Designing a minibinder for an anti-sigma regulatory factor

A glutamate, set beside an aspartate on one helix, marks this site on the anti-sigma regulatory factor of Actinokineospora globicatena. Arginines and several leucines lie nearby. The structures and binding effects described here all come from calculation, with nothing measured.

Target sequence: MELRVDASHSQLPLVRTVSAAVAMRRDYDIDSIADLRLLVDEACAMLLGRAVPFGTLEVRLQVAEGGVLVRCVVPVLDEVPLERSGLGWTLVSSLAEWVRDEVRPGPVFSELVIEFGMANRTGQE

Starting binder, 67 residues: PSAREQIHALLERLLGEGEISLTVIVRVLTRTLEEAPFYPESELVEVAKEILAEEVPKAEEEARRNN

Co-folded model of the target and the binder:
Amino acid sequence: MELRVDASHSQLPLVRTVSAAVAMRRDYDIDSIADLRLLVDEACAMLLGRAVPFGTLEVRLQVAEGGVLVRCVVPVLDEVPLERSGLGWTLVSSLAEWVRDEVRPGPVFSELVIEFGMANRTGQE
Amino acid sequence: PSAREQIHALLERLLGEGEISLTVIVRVLTRTLEEAPFYPESELVEVAKEILAEEVPKAEEEARRNN
Repeated sequence: MELRVDASHSQLPLVRTVSAAVAMRRDYDIDSIADLRLLVDEACAMLLGRAVPFGTLEVRLQVAEGGVLVRCVVPVLDEVPLERSGLGWTLVSSLAEWVRDEVRPGPVFSELVIEFGMANRTGQE
Repeated sequence: PSAREQIHALLERLLGEGEISLTVIVRVLTRTLEEAPFYPESELVEVAKEILAEEVPKAEEEARRNN
């Protein structure tokens, strides 16, 4: 599933709702859905501070056996790496199974990317 | 600063001082996101503080039970 919205904080409630619905259709438990909602919100919020004016926030969710892959992308003016010292990065890096970020060059704007994977904790010990 | 920035600063400070855990932060932020549609932004910092006051004792009780 892919969602494209204006890169503005006013779109985050929609992004959270869609993300939760994707997980709910796959029978994720209520705690995993809550964690996904939080991490999608935190990841997108980190990118929005860097997005060019009138840019697009792209969110892709891929549900696989055992987990979900999330990829968030915004256009940026420079190739400065994502700042990793804030609470948002701490939350994503602690709750996700893995996280990565990158800056991809582009013909007009570079793209700042954050990707993370969350395991479905149902049936895990 | 926005409500989000104020809440993050509070939680980061308390985490750095050892007063709360990441578990408490996750619970506070999760519940604050659930309440956010029902409050103006000017009230969200106080909503988060009330949630924090509820969640700290719960986490302490859970820690005692797990020992």

The binder meets the target with helix 1, which carries R4, H8 and E12, and helix 2, which carries I25, V26 and L33. Each variant is built on the baseline, the best design so far, and compared with it. Substitutions are always in the binder.

Does H8→I, in helix 1, make the binder–target association less stable?

Prediction: Yes, it becomes less stable. H8 hydrogen-bonds to target E42 while resting against target L87. Isoleucine could suit the leucine but cannot make that bond, which may be why the variant has no reliable docked position.

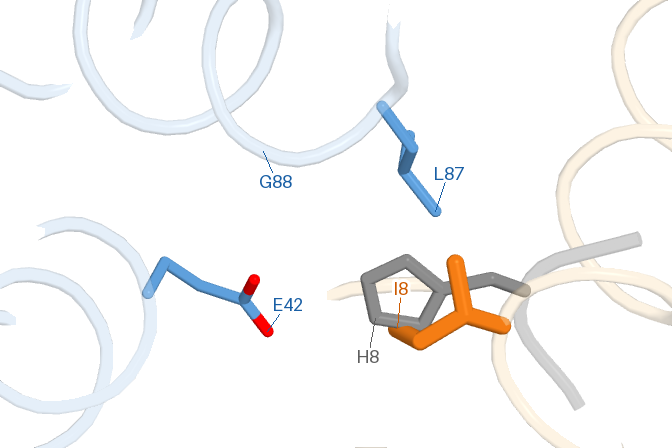
H8→I near target E42 and L87, with the old side chain gray, the new one orange and target residues blue. In every panel, a dashed line is a polar contact in that particular model; the text goes by what most predictions agree on, which may be fewer bonds.

Does I25→K, in helix 2, leave the binder binding better or worse than the baseline?

Prediction: Much worse. I25 lies against target L87, and with lysine there the model cannot place the binder convincingly. Burying a charge against a leucine is probably costly.

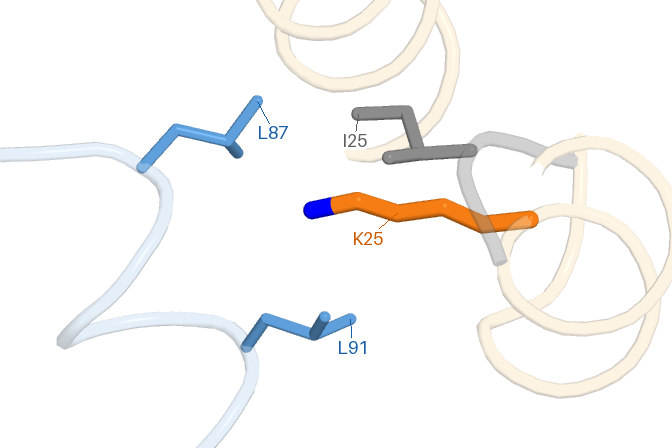
I25→K near target L87 and L91.

How do V26→A and L33→F, both in helix 2, affect recognition of the target?

Prediction: Recognition improves. V26 sits against target L38 and L95, which the smaller alanine only grazes. L33 touches target R16, L38 and D41, whereas F33 makes a backbone hydrogen bond to R16. Binder L22 gains contact with target T90 and I25 with target L91, although binder R4 comes close to the like-charged R16. Helix 2 may be settling differently, but neither substitution can be credited alone. Both enter the baseline.

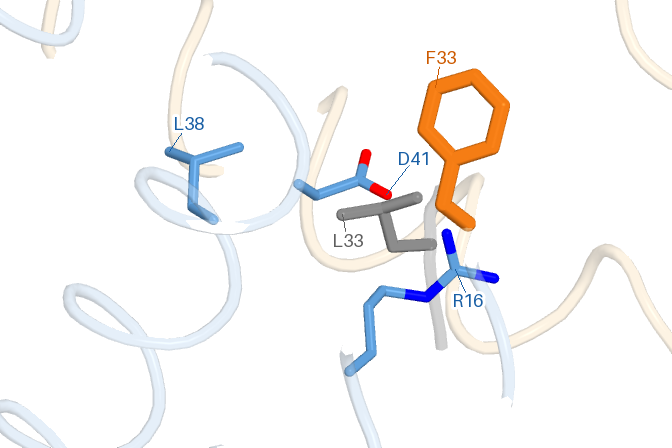
L33→F near target R16, L38 and D41.

Does I25→V make the association less stable?

Prediction: No, stability is about the same. Valine keeps both of isoleucine's contacts, target L87 and L91, so the smaller branched side chain seems sufficient. Binder L22 reaches L91, L11 loses L87, and R4 is no longer close to target R16. The baseline keeps I25.

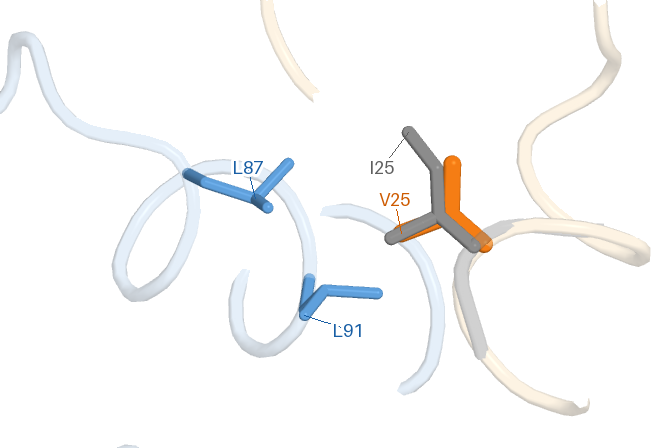
I25→V beside target L87 and L91.

Tell me whether H8→V leaves binding better or worse than the baseline.

Prediction: Much worse. The binder's placement becomes uncertain. Like isoleucine, valine offers target E42 no hydrogen bond, and it has less reach toward target L87.

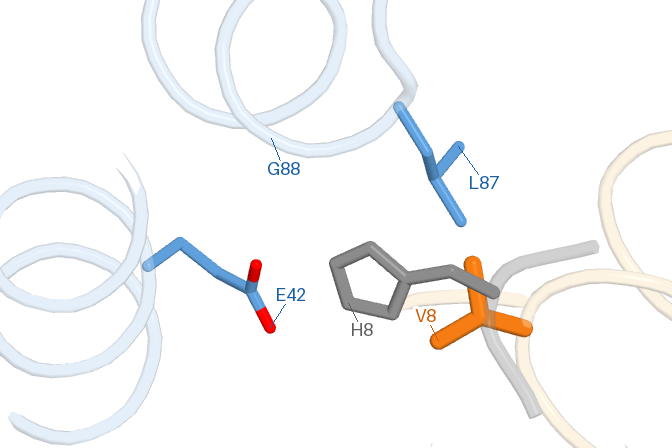
H8→V near target E42 and L87.

Could you help me understand the effect of H8→N on recognition?

Prediction: Recognition suffers badly, and no dependable complex emerges. Asparagine can donate hydrogen bonds, so polarity alone seems insufficient. Histidine's ring may have the size and shape to serve target E42 and L87 at once.

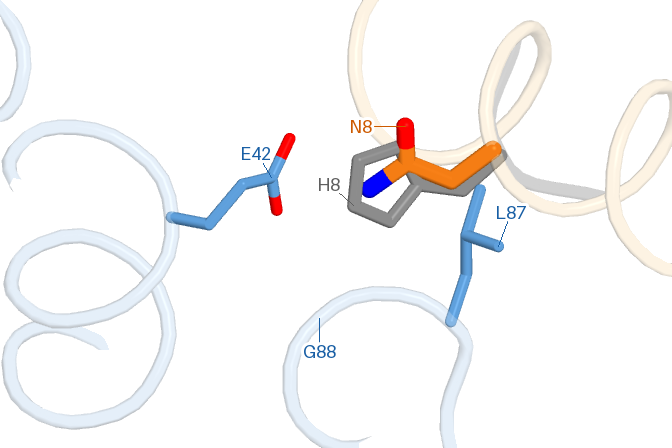
H8→N near target E42 and L87.

Does R4→A, in helix 1, make the association less stable?

Prediction: Yes, far less stable. R4 forms salt bridges with target D41 and E42 and touches target A45. Alanine has neither the charge nor the length for this, and the docking becomes unreliable. The bridges apparently outweigh any repulsion from nearby target R16.

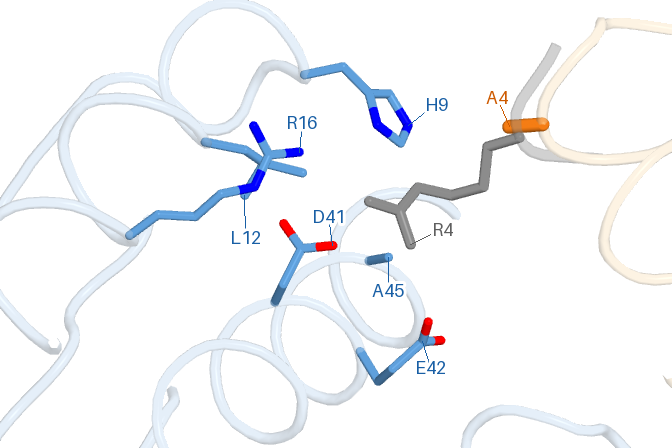
R4→A near target R16, D41, E42 and A45.

Is binding better or worse with L29→E and T30→I in helix 2?

Prediction: Much worse. L29 leans on target L38, which T30 only brushes, and the variant finds no convincing position. A carboxylate against that leucine, near acidic target E42, is a plausible cause, though the two substitutions are not separated.

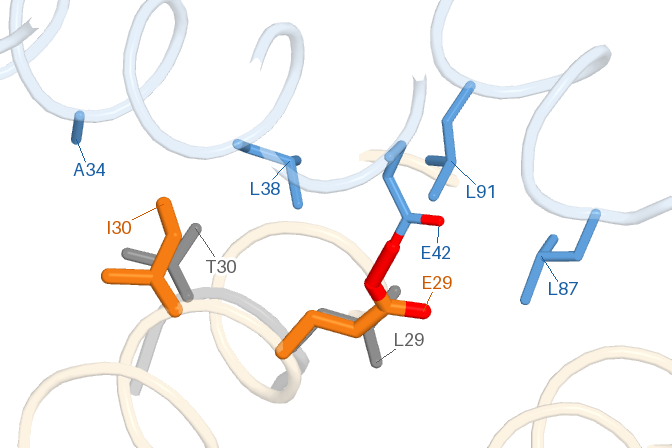
L29→E and T30→I near target A34, L38 and E42.

What do I25→V and E34→D, both in helix 2, do to recognition?

Prediction: Recognition improves. V25 retains target L87 and L91, and D34 keeps the salt bridge that E34 makes with target R37. Binder L22 trades target T90 for L91. Since I25→V alone changes little, the gain likely comes from the shorter acid or from the combination, though the contacts give no clear reason. Both substitutions are carried forward.

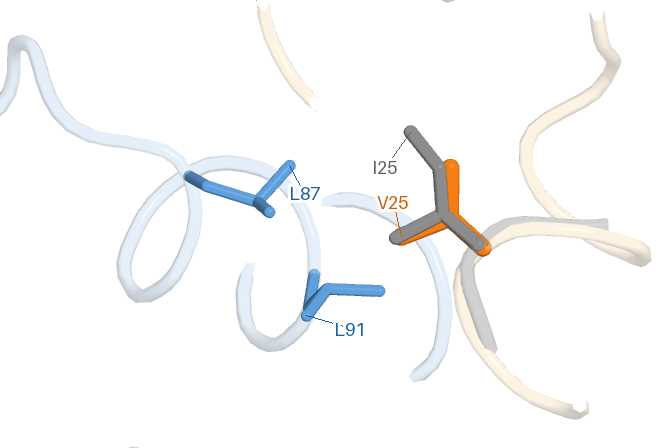
I25→V against target L87 and L91.

Do R4→E and D34→Q together make the association less stable?

Prediction: Yes, far less stable, with no trustworthy docking. The pair removes the charges behind the salt bridges from R4 to target D41 and E42 and from D34 to target R37. Glutamate probably also repels the two target acids, but each substitution's share is unknown.

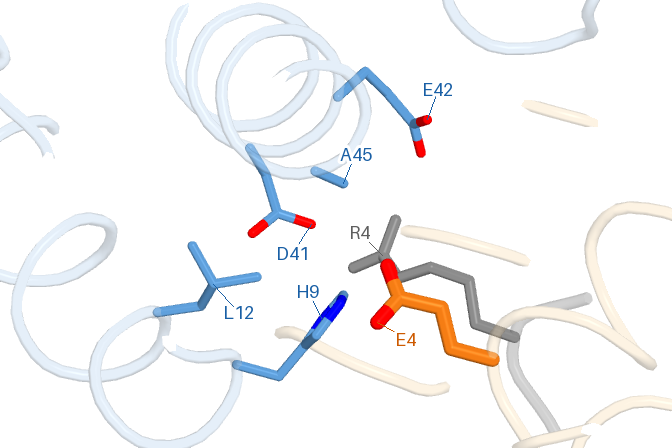
R4→E near target D41, E42 and A45.

Tell me whether R4→V with T30→Q leaves binding better or worse.

Prediction: Worse. T30 only skims target R37 and L38, whereas Q30 settles against target A34 and L38 and hydrogen-bonds to target D35. V4, however, makes no lasting contact with the target. The new contacts seem unable to repay the loss of arginine's salt bridges.

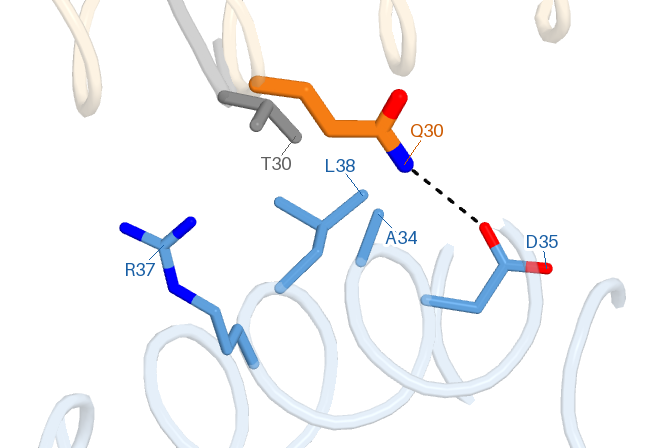
T30→Q near target A34, D35, R37 and L38.

I wonder how V25→M and F33→D affect recognition.

Prediction: Recognition suffers badly, and the binder cannot be placed with confidence. V25 fits against target L87 and L91, where the longer methionine might crowd. F33 only lightly touches target R16, D41 and E42 in this baseline, but aspartate would bring another negative charge near those two acids. Either change could be responsible.

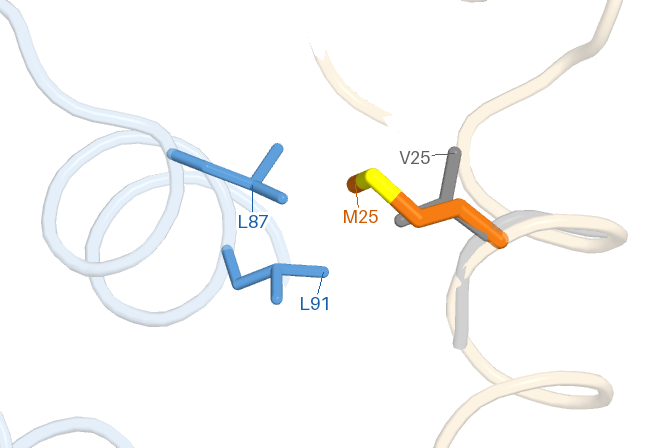
V25→M near target L87 and L91.

Does H8→N make the association less stable on the present baseline?

Prediction: Yes, far less stable. H8 still links target E42 and L87, and asparagine again leaves the docking uncertain. The intervening changes in helix 2 do not appear to ease the need for histidine.

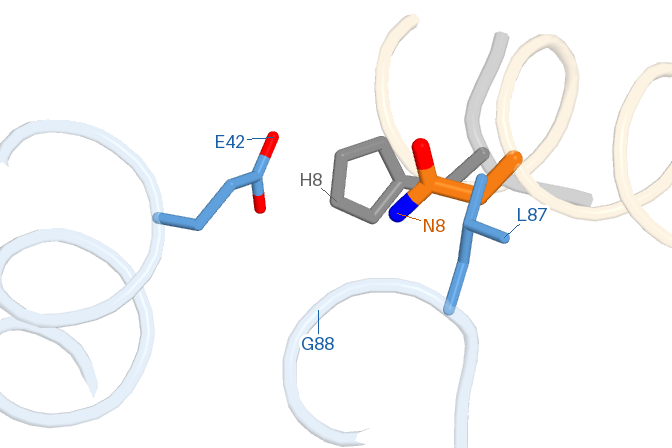
H8→N beside target E42 and L87.

Does R4→K leave binding better or worse than the baseline?

Prediction: Worse. Lysine keeps the salt bridges to target D41 and E42 but loses the contact with target A45, while binder F33 closes on target R16 and L38. Charge alone seems not to be enough. Arginine's broad guanidinium group may engage two neighbouring carboxylates better than a single amine can.

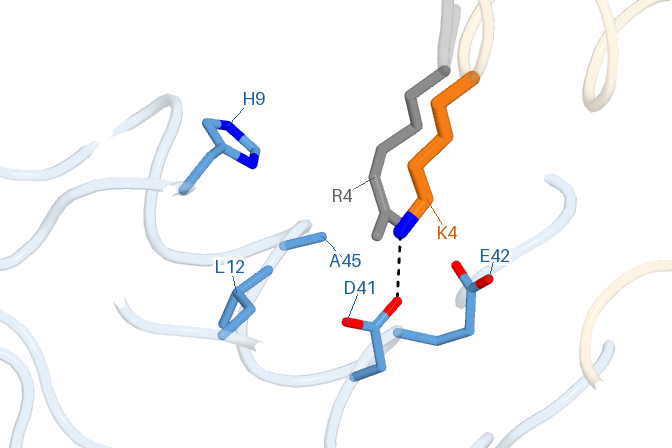
R4→K near target D41, E42 and A45.

What is the effect of H8→Y and L29→D on recognition?

Prediction: Recognition suffers badly, with no credible bound arrangement. Tyrosine may be too long to reproduce histidine's contacts with target E42 and L87, and aspartate puts a charge where L29 meets target L38. Their separate effects are unknown.

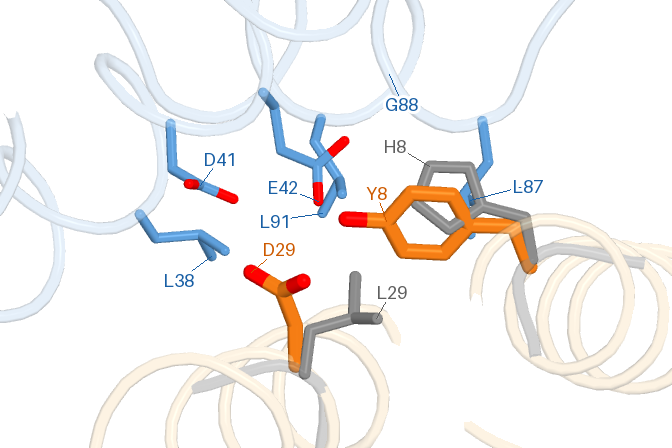
H8→Y and L29→D, laid onto the earlier design's pose, near target L38, D41, E42 and L87.

Does T32→M, in helix 2, make the association less stable?

Prediction: No, it becomes far more stable. Neither threonine nor methionine keeps in contact with the target, so the effect looks indirect. Neighbouring binder F33 now nestles against target R16, R37 and L38. Methionine favors helices more than threonine does and may steady this stretch, though the contacts do not establish the cause. M32 joins the baseline.

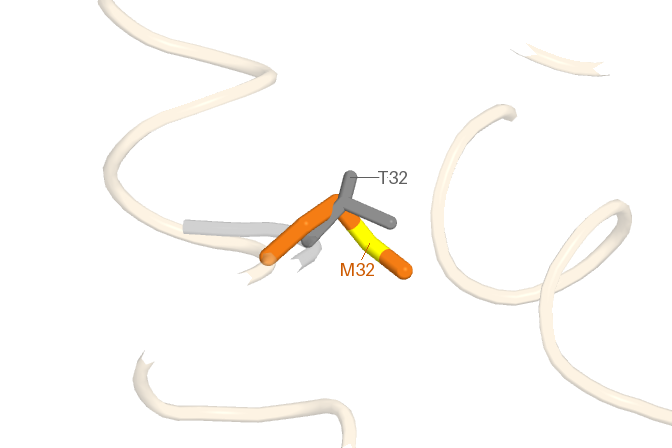
T32→M, with no target residue close enough to be drawn.

Tell me whether R4→K with L29→F leaves binding better or worse.

Prediction: Much worse. L29 touches target L38, and the larger F29 also reaches target L87 and L91. Yet K4 bridges only to target D41, where arginine holds both D41 and E42. Lysine is already unfavorable alone on an earlier baseline, and the ring may add to the harm by shifting the fit, but it is not tested separately.

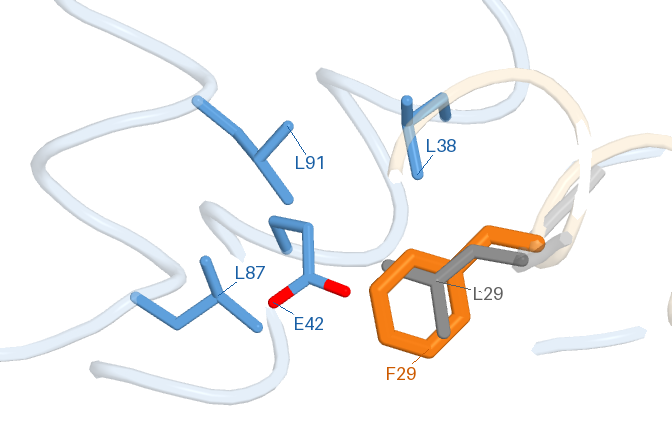
L29→F near target L38, E42, L87 and L91.

The best design overall is the T32→M variant, which also carries I25→V, V26→A, L33→F and E34→D. It is predicted to bind far better than the starting design, through a confidently modelled interface.

Final binder: PSAREQIHALLERLLGEGEISLTVVARVLTRMFDEAPFYPESELVEVAKEILAEEVPKAEEEARRNN

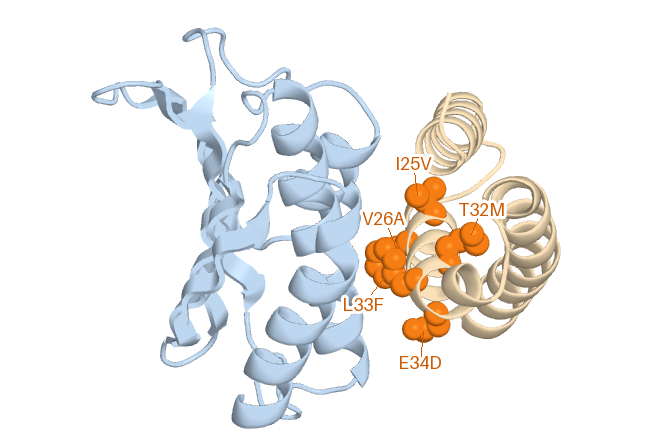
The whole final complex, with the target pale blue, the binder pale orange and side chains that differ from the start as orange spheres.

What does this target want from a binder? On helix 1, the predictions favor arginine at position 4, bridging target D41 and E42, and histidine at 8, joining target E42 to L87. Every variant that replaces either fares worse. Binder E12 accompanies them, touching target G86 and L87 and hydrogen-bonding to the L87 backbone, though it is never varied.

On helix 2, the predictions favor nonpolar side chains against the target's leucines: L22 on L91, valine or isoleucine at 25 on L87 and L91, and L29 on L38. The best design also lays F33 across target R16, R37, L38 and D41, pairs D34 with target R37, and benefits from methionine at 32, just outside the interface. The computed results argue against lysine at 25 and, less firmly because they come from paired substitutions, against acids at 29 or 33 and against trading the salt bridges of R4 for extra contacts elsewhere.